Designing a minibinder against Kribbella chlorite dismutase

The target was chlorite dismutase from Kribbella, possibly a single domain of it: MVGSPQPDWPALERLKDELQHEFGDQGVDHVEYVVAFSAPFDFSVWLGTATDAERDALAAEPALDDRVRAAADGCGLAELVRGTTVESKETVDRDYGGWFYRLR

The starting design was a helical minibinder of 89 residues: MSKEVLKKLFKGKLSDKELHEIASEVAEEALKKLIKEGLSKEEIIEKVFDIFEELVEEAENEKEISQITNVWLHFKVYFSSLVEELESQ

This is the structural model for those sequences.
Amino acid sequence: MVGSPQPDWPALERLKDELQHEFGDQGVDHVEYVVAFSAPFDFSVWLGTATDAERDALAAEPALDDRVRAAADGCGLAELVRGTTVESKETVDRDYGGWFYRLR
Amino acid sequence: MSKEVLKKLFKGKLSDKELHEIASEVAEEALKKLIKEGLSKEEIIEKVFDIFEELVEEAENEKEISQITNVWLHFKVYFSSLVEELESQ
Repeated sequence: MVGSPQPDWPALERLKDELQHEFGDQGVDHVEYVVAFSAPFDFSVWLGTATDAERDALAAEPALDDRVRAAADGCGLAELVRGTTVESKETVDRDYGGWFYRLR
Repeated sequence: MSKEVLKKLFKGKLSDKELHEIASEVAEEALKKLIKEGLSKEEIIEKVFDIFEELVEEAENEKEISQITNVWLHFKVYFSSLVEELESQ
């Protein structure tokens, strides 16, 4: 955005919604992003699934990064996506004790 | 910003912008503490982690935990950026 240097918050919020819609039938029930402090505000995407099986299937999909970037393109953010991580609540709860600790 | 102020803020529904603003404020306060007390970046991150861990333990629902986790993640990114900029002067 010209002027004040901030992320495009409405676009990022739309992207979270779009990714939940895009991947919901593959078990994604949680989407987050981690955005840089400074312009151009590039970001990483986290896709959370309920189960390990859903996580593994999604992570093995060759087109995963392309699908995430395509959703981001629909929000005007494609060039800012640094990467995508897939993780499951089962792994998070079992191995870390919760998302807060997983993301430590 | 104190733990008690943060706890009250996380009871409400916060937009992504609001979560970012909170993370920025915590990061700025952390930078001031690093400078004033001469502590390492890692020591400050550990102290802030302890505060956020308490917030998570006291949280009443998943929405609160999610917001706390989001601010914690962005705090780490923002604080690291601020320290890097300070060290480049």

Nothing was measured in a lab: every structure and outcome here is a computed prediction.

Three binder helices met the target. Helix 2 lay against target Trp9, Glu13 and Lys16, and helix 3 covered Phe100 and Tyr101. Helix 4 ran along the target strand carrying Glu32 to Val35, also touching Phe37 and Leu103.

1. Ser66Arg, in helix 4, was predicted to favor binding. The serine had only grazed target Glu32, whereas arginine packed against target His30 and hydrogen-bonded to it, so the extra reach probably helped. Binder His20 also gained hydrogen bonds to the target backbone. The edit was carried forward.

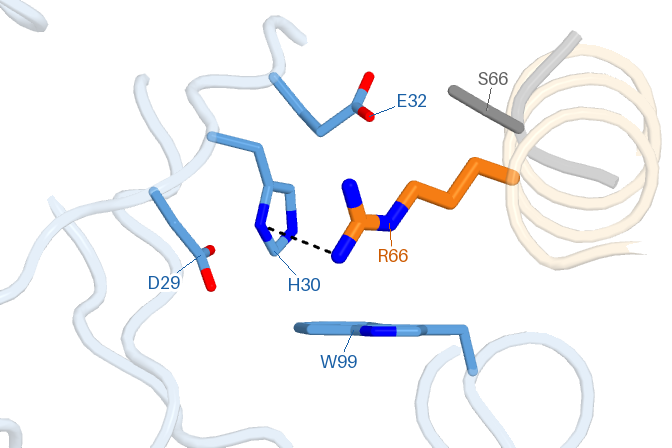
Ser66Arg near target His30, Glu32 and Trp99, with the old side chain gray, the new one orange and target residues blue. Only one of the repeated predictions is pictured each time, with dashes for its possible hydrogen bonds; the discussion ignores those that don't recur across predictions.

2. After Glu62Gln, in helix 4, predicted affinity fell below that of the best design so far. Glutamate had formed a salt bridge with target Lys89, while neutral glutamine found no steady partner. The lost charge may explain this, though binder His20 also lost its bonds to the target backbone.

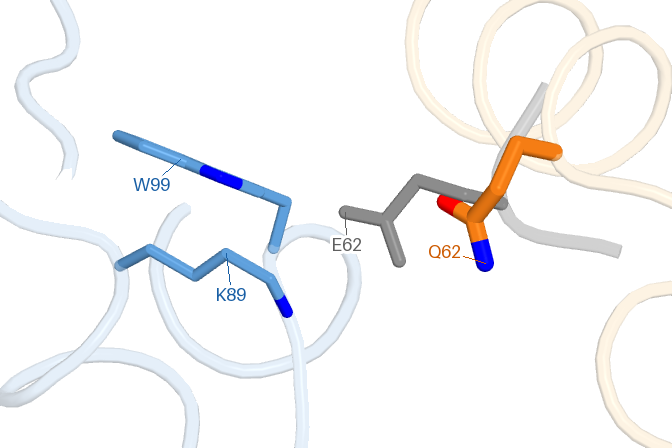
Glu62Gln near target Lys89 and Trp99.

3. For Phe52Met, Thr69Ala and His74Glu together, the computed call was worse. Methionine in helix 3 still touched target Phe100. In helix 4, alanine lacked threonine's hydrogen bond to the Phe100 backbone, and glutamate gave up histidine's packing on target Val34 and Val35. No single edit could be blamed.

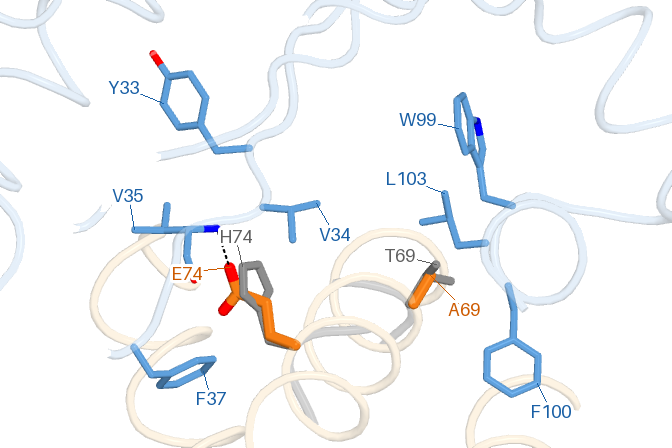
His74Glu and Thr69Ala with target Val34, Val35, Phe100 and Leu103.

4. The variant with Asn70Phe, Val71Ala and His74Met, all in helix 4, was predicted to perform far worse than the best design so far. Phenylalanine rested on target Tyr33, and position 71 made no steady contact before or after. Methionine lost histidine's hydrogen bond to the target Val35 backbone and most of its packing, a plausible cost.

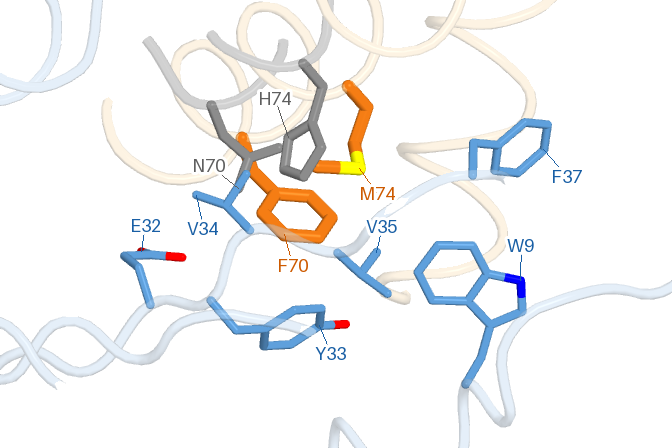
His74Met and Asn70Phe with target Glu32, Tyr33, Val34 and Val35.

5. Asp16Ser, His20Trp and His74Met also came out far worse in the predicted comparison. In helix 2, serine gave up the salt bridge to target Lys16, while tryptophan spread over target Pro7, Trp9, Phe37 and Phe41. Binder Met74 again lacked the bond to Val35. Both large losses so far shared that edit, which made it a suspect.

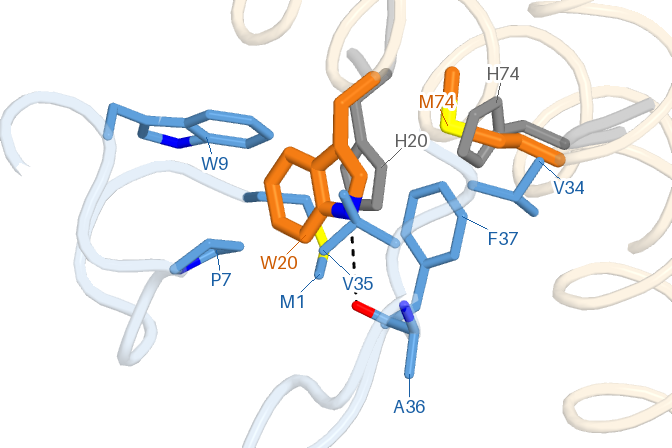
His20Trp and His74Met with target Pro7, Trp9, Val35 and Phe37.

6. With Thr69Ser applied, predicted binding was about maintained. Serine still packed on target Phe100, but lost the hydrogen bond to its backbone and the contact with Leu103. Threonine's methyl group seemed dispensable. Binder Glu62 lost its salt bridge too, so that pairing was apparently not essential. The edit was not kept.

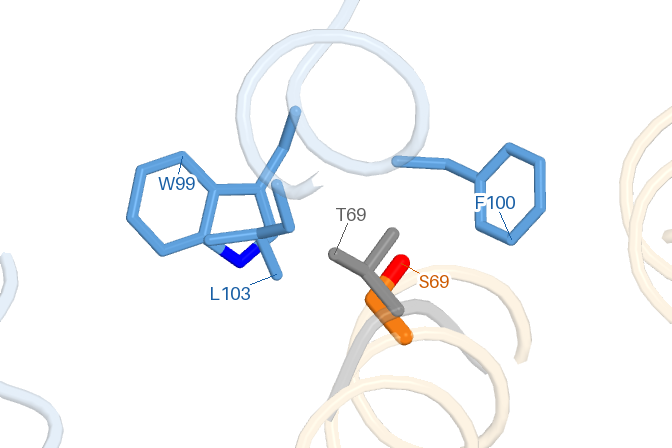
Thr69Ser with target Trp99, Phe100 and Leu103.

7. His20Ile, Phe52Ser and Val77Ile were jointly predicted to be unfavorable. Binder Ile20 packed on target Trp9, Val35 and Phe37, but its hydrocarbon side chain could not replace histidine's hydrogen bonds to the target backbone. Serine offered target Phe100 less surface, and Ile77 in helix 4 made only glancing contact. Any of these may have contributed.

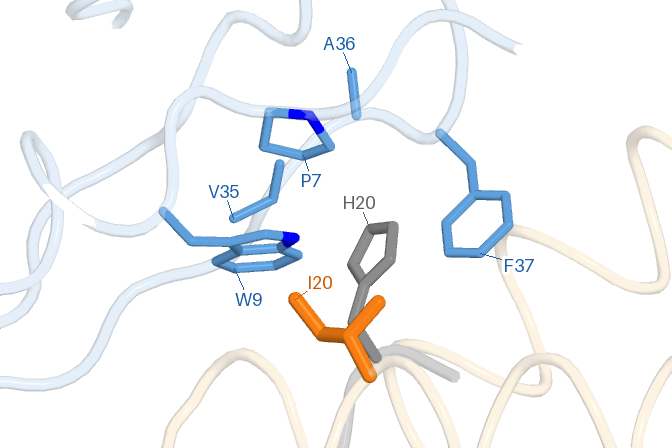
His20Ile with target Trp9, Val35, Ala36 and Phe37.

8. After Phe52Trp and His74Pro, the model showed a large loss in affinity. Tryptophan did not keep phenylalanine's contact with target Phe100. Proline preserved the packing on target Val34, Val35 and Phe37 but not the hydrogen bond, and it may also have strained helix 4.

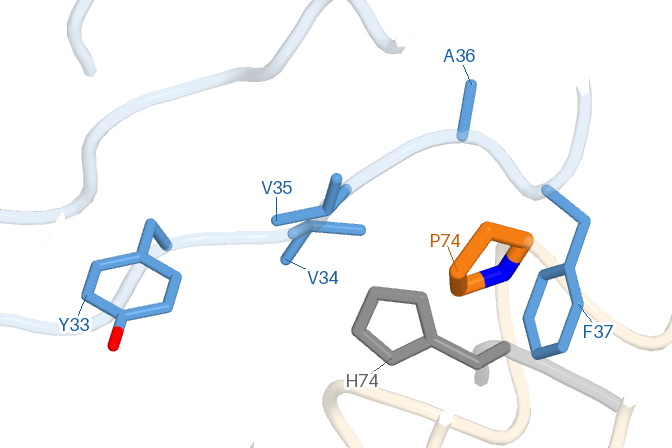
His74Pro with target Val34, Val35 and Phe37.

9. For Asp16Ser, Thr69Ser and Asn70Phe, the computed call was better. Where aspartate had sat near the like-charged target Glu32, binder Ser16 hydrogen-bonded to both Glu32 and Lys16. Ser69 bonded to the target Phe100 backbone. Replacing an asparagine that made little contact, Phe70 nestled among target Glu32, Val34, Trp46, Trp99 and Leu103, a mostly nonpolar pocket it had not occupied in variant 4. Relieved repulsion and added burial plausibly helped, though credit could not be divided. All three edits were carried forward.

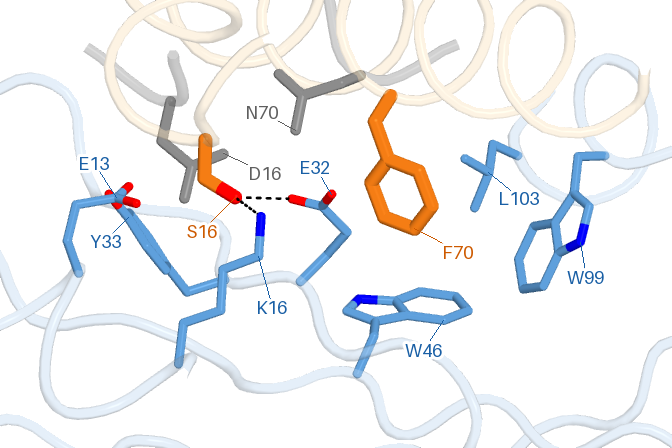
Asp16Ser and Asn70Phe with target Lys16, Glu32, Trp46, Trp99 and Leu103.

10. The His20Asn and Leu82Arg variant was predicted to perform far worse than the new best design. Asparagine kept only target Trp9, losing Tyr33 and the packing and hydrogen bond at Val35. Late in helix 4, arginine abandoned leucine's contact with target Phe37. Both edits thus removed packing against hydrophobic residues.

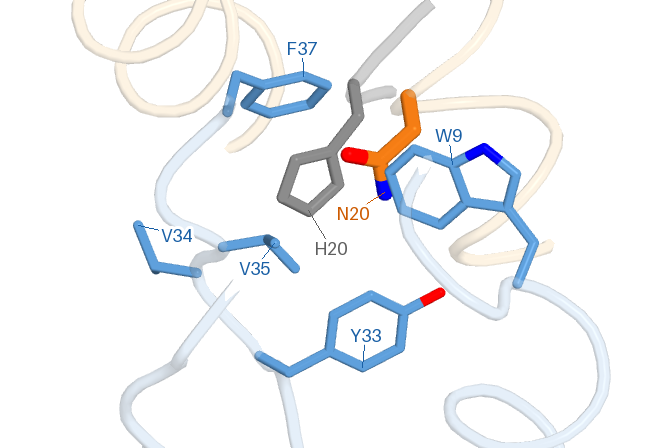
His20Asn with target Trp9, Tyr33 and Val35.

11. Phe49Leu, in helix 3, ranked worse in predicted binding. Leucine touched target Phe100 but no longer reached Arg104, and binder Glu53 lost its hydrogen bond and packing with target Tyr101. Since this edit came alone, it suggested that the broad aromatic ring suited this patch.

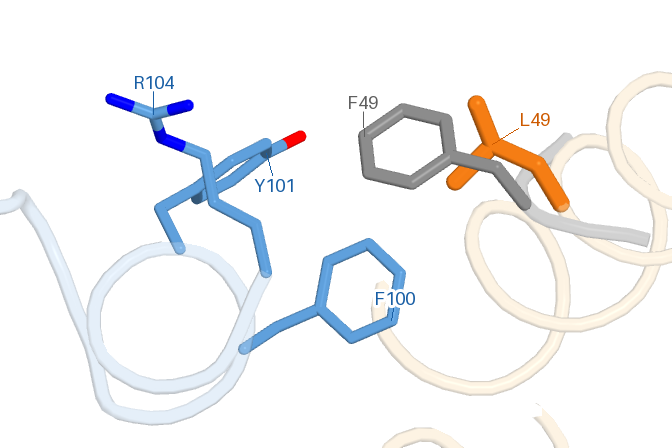
Phe49Leu with target Phe100, Tyr101 and Arg104.

12. With Lys17Arg and His20Asn applied, predicted binding was greatly reduced. Both helix 2 residues were left touching only target Trp9. Position 17 lost its backbone hydrogen bonds to target Glu13 and Tyr33, and position 20 again lost Val35. This second large loss with asparagine hinted that it was too small for the site.

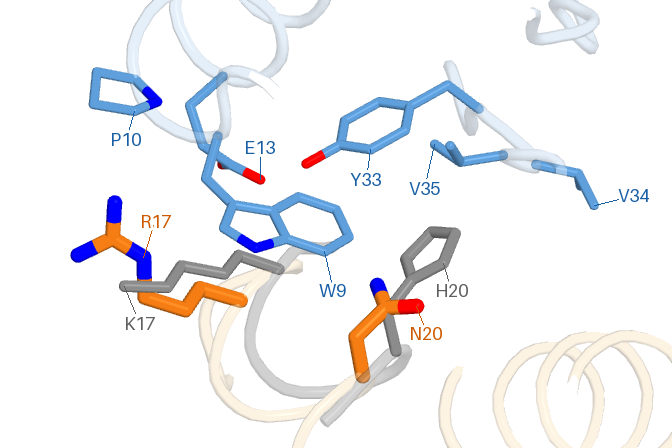
His20Asn and Lys17Arg with target Trp9, Glu13, Tyr33 and Val35.

13. Ser15His and Lys17Asn were predicted to be unfavorable. Histidine, in the loop before helix 2, found no steady partner where serine had brushed target Glu13. Asparagine traded target Trp9 and two backbone hydrogen bonds for packing on Glu13. Binder Ser16 lost its hydrogen bonds too, suggesting that the start of the helix had been unsettled.

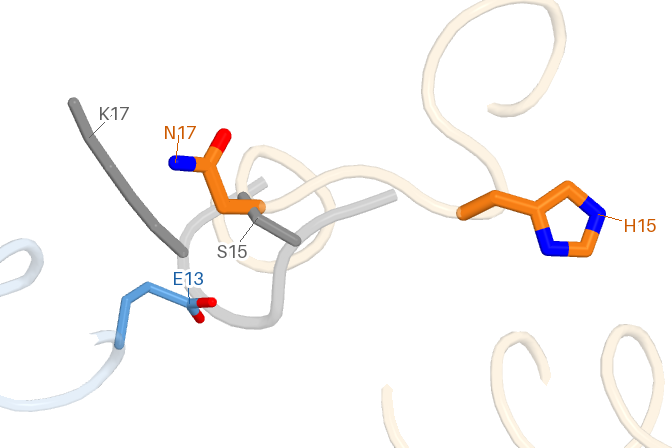
Lys17Asn and Ser15His near target Glu13, with the old binder laid onto the new pose.

14. After Arg66Lys, Phe70Ile and His74Gln, predicted affinity dropped sharply. Lysine retained the contacts with target His30 and Trp99, and glutamine moved from target Val34 to Phe37. Isoleucine touched only target Glu32, and the vacated pocket was a likely contributor to the loss.

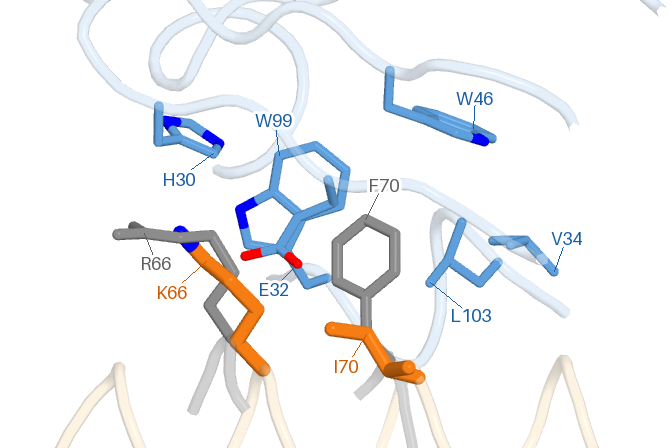
Phe70Ile and Arg66Lys with target His30, Glu32, Trp46 and Trp99.

15. For Ser16Asn, Phe70Leu and Ser81Glu, the computed call was worse. Asparagine bonded to target Glu13 and Tyr33 but not to Lys16 or Glu32, while glutamate in helix 4 bonded to the target Phe37 backbone. Leucine, like isoleucine, failed to fill the pocket, and the new polar contacts apparently did not compensate.

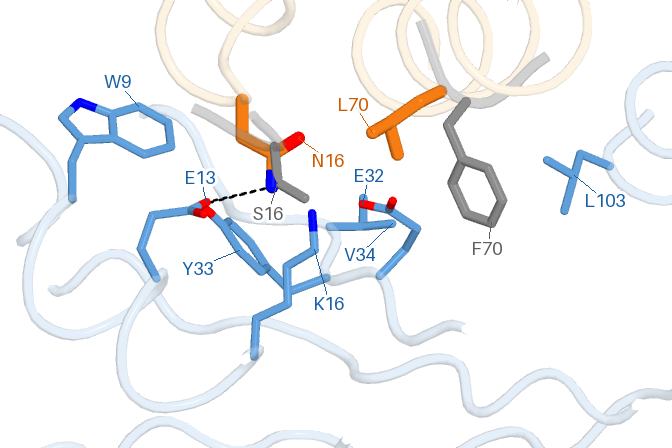
Ser16Asn and Phe70Leu with target Glu13, Glu32, Tyr33 and Val34.

16. The Arg66Gln variant was predicted to perform on par with the best design so far. Glutamine packed on target His30 and Trp99 as arginine had, implying that reach mattered more here than positive charge. Arginine was retained.

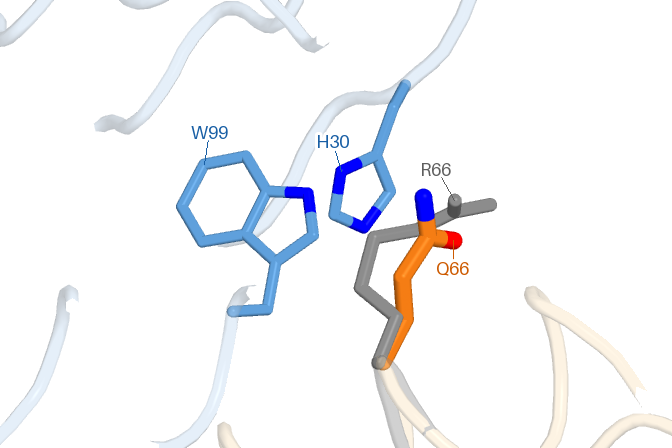
Arg66Gln with target His30 and Trp99.

17. Ser69Ile and Lys76Arg came out far worse in the predicted comparison. Isoleucine still packed on target Trp99 and Phe100, but had no hydroxyl for the Phe100 backbone. Further along helix 4, arginine lost lysine's hydrogen bonds to the backbone of target Leu103 and Arg104. Keeping the charge had not preserved those bonds, though neither edit was tested alone.

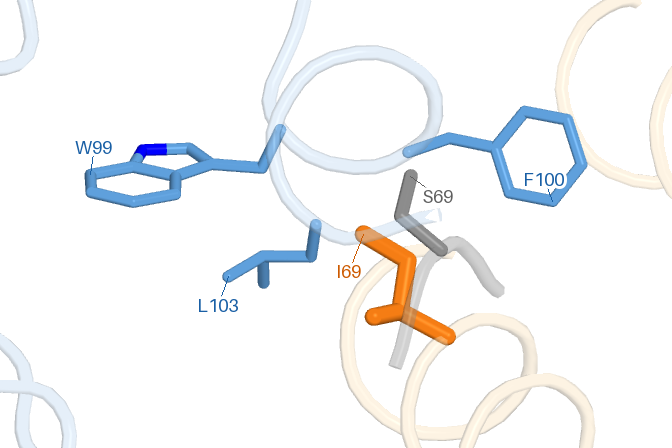
Ser69Ile with target Trp99, Phe100 and Leu103.

18. With His20Arg and Glu85Val applied, predicted binding was reduced. Arginine packed on target Pro7, Trp9 and Phe37 and bonded to the Val35 and Ala36 backbone. Valine, late in helix 4, lost only a faint contact with Phe37. These contacts did not readily explain the decline.

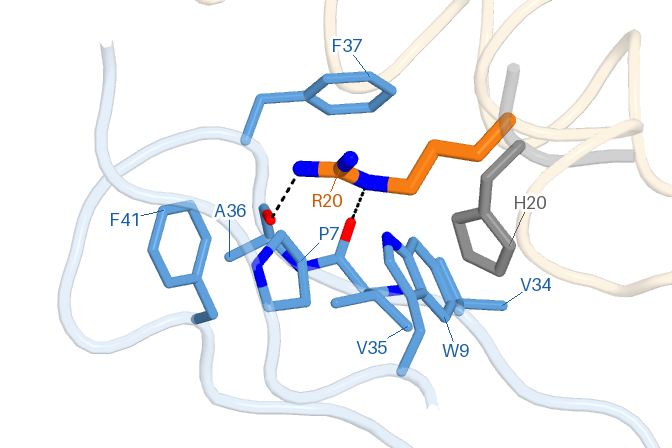
His20Arg with target Pro7, Trp9, Val35, Ala36 and Phe37.

19. His20Trp and Phe79Leu were predicted to be favorable. Tryptophan kept histidine's contacts with target Trp9 and Val35, left Tyr33, and added Pro7, Phe37, Phe41 and a hydrogen bond to the Ala36 backbone. Its large ring with an NH donor plausibly suited this aromatic patch with exposed backbone. Position 79 in helix 4 made no steady target contact either way, but an indirect effect could not be excluded. Tryptophan had also appeared in the much poorer variant 5, so its companions evidently mattered. Both edits were kept.

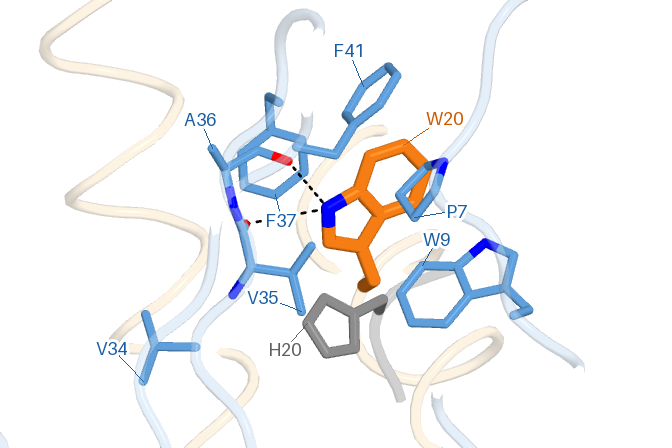
His20Trp with target Pro7, Trp9, Val35, Ala36, Phe37 and Phe41.

Variant 19 was the best overall, with a confidently modelled interface and far better predicted binding than the start. It carried Asp16Ser, His20Trp, Ser66Arg, Thr69Ser, Asn70Phe and Phe79Leu.

Its sequence was: MSKEVLKKLFKGKLSSKELWEIASEVAEEALKKLIKEGLSKEEIIEKVFDIFEELVEEAENEKEIRQISFVWLHFKVYLSSLVEELESQ

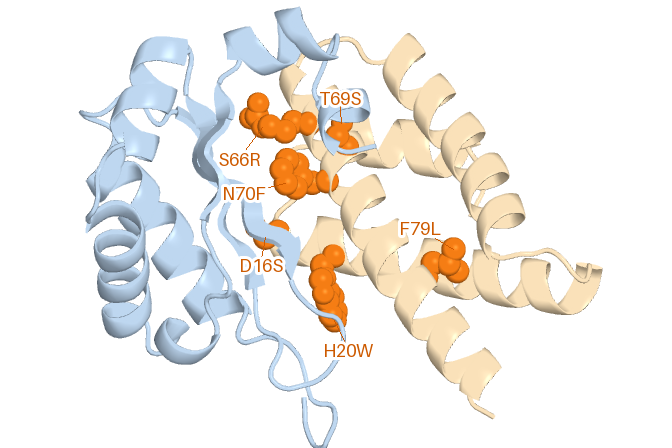
The final complex, with the target pale blue, the binder pale orange and side chains that differ from the start as orange spheres.

For this target, the predictions favor three aromatic anchors on the binder: Trp20 against target Trp9, Phe37 and Phe41; Phe70 in the pocket by target Val34, Trp46 and Trp99; and Phe49 beside target Phe100 and Arg104. Around them, they favor a long polar side chain at binder position 66, a small hydroxyl-bearing one at 69, serine at 16 and glutamate at 62. They also favor keeping binder Lys17 and Phe52 for packing, and His74 and Lys76 for hydrogen bonds to the target backbone.

The predictions argue against aliphatic replacements for the three anchors, asparagine at binder position 20 and removal of binder His74. Only positions 49, 62, 66 and 69 were edited alone, so the other preferences are inferred from combinations.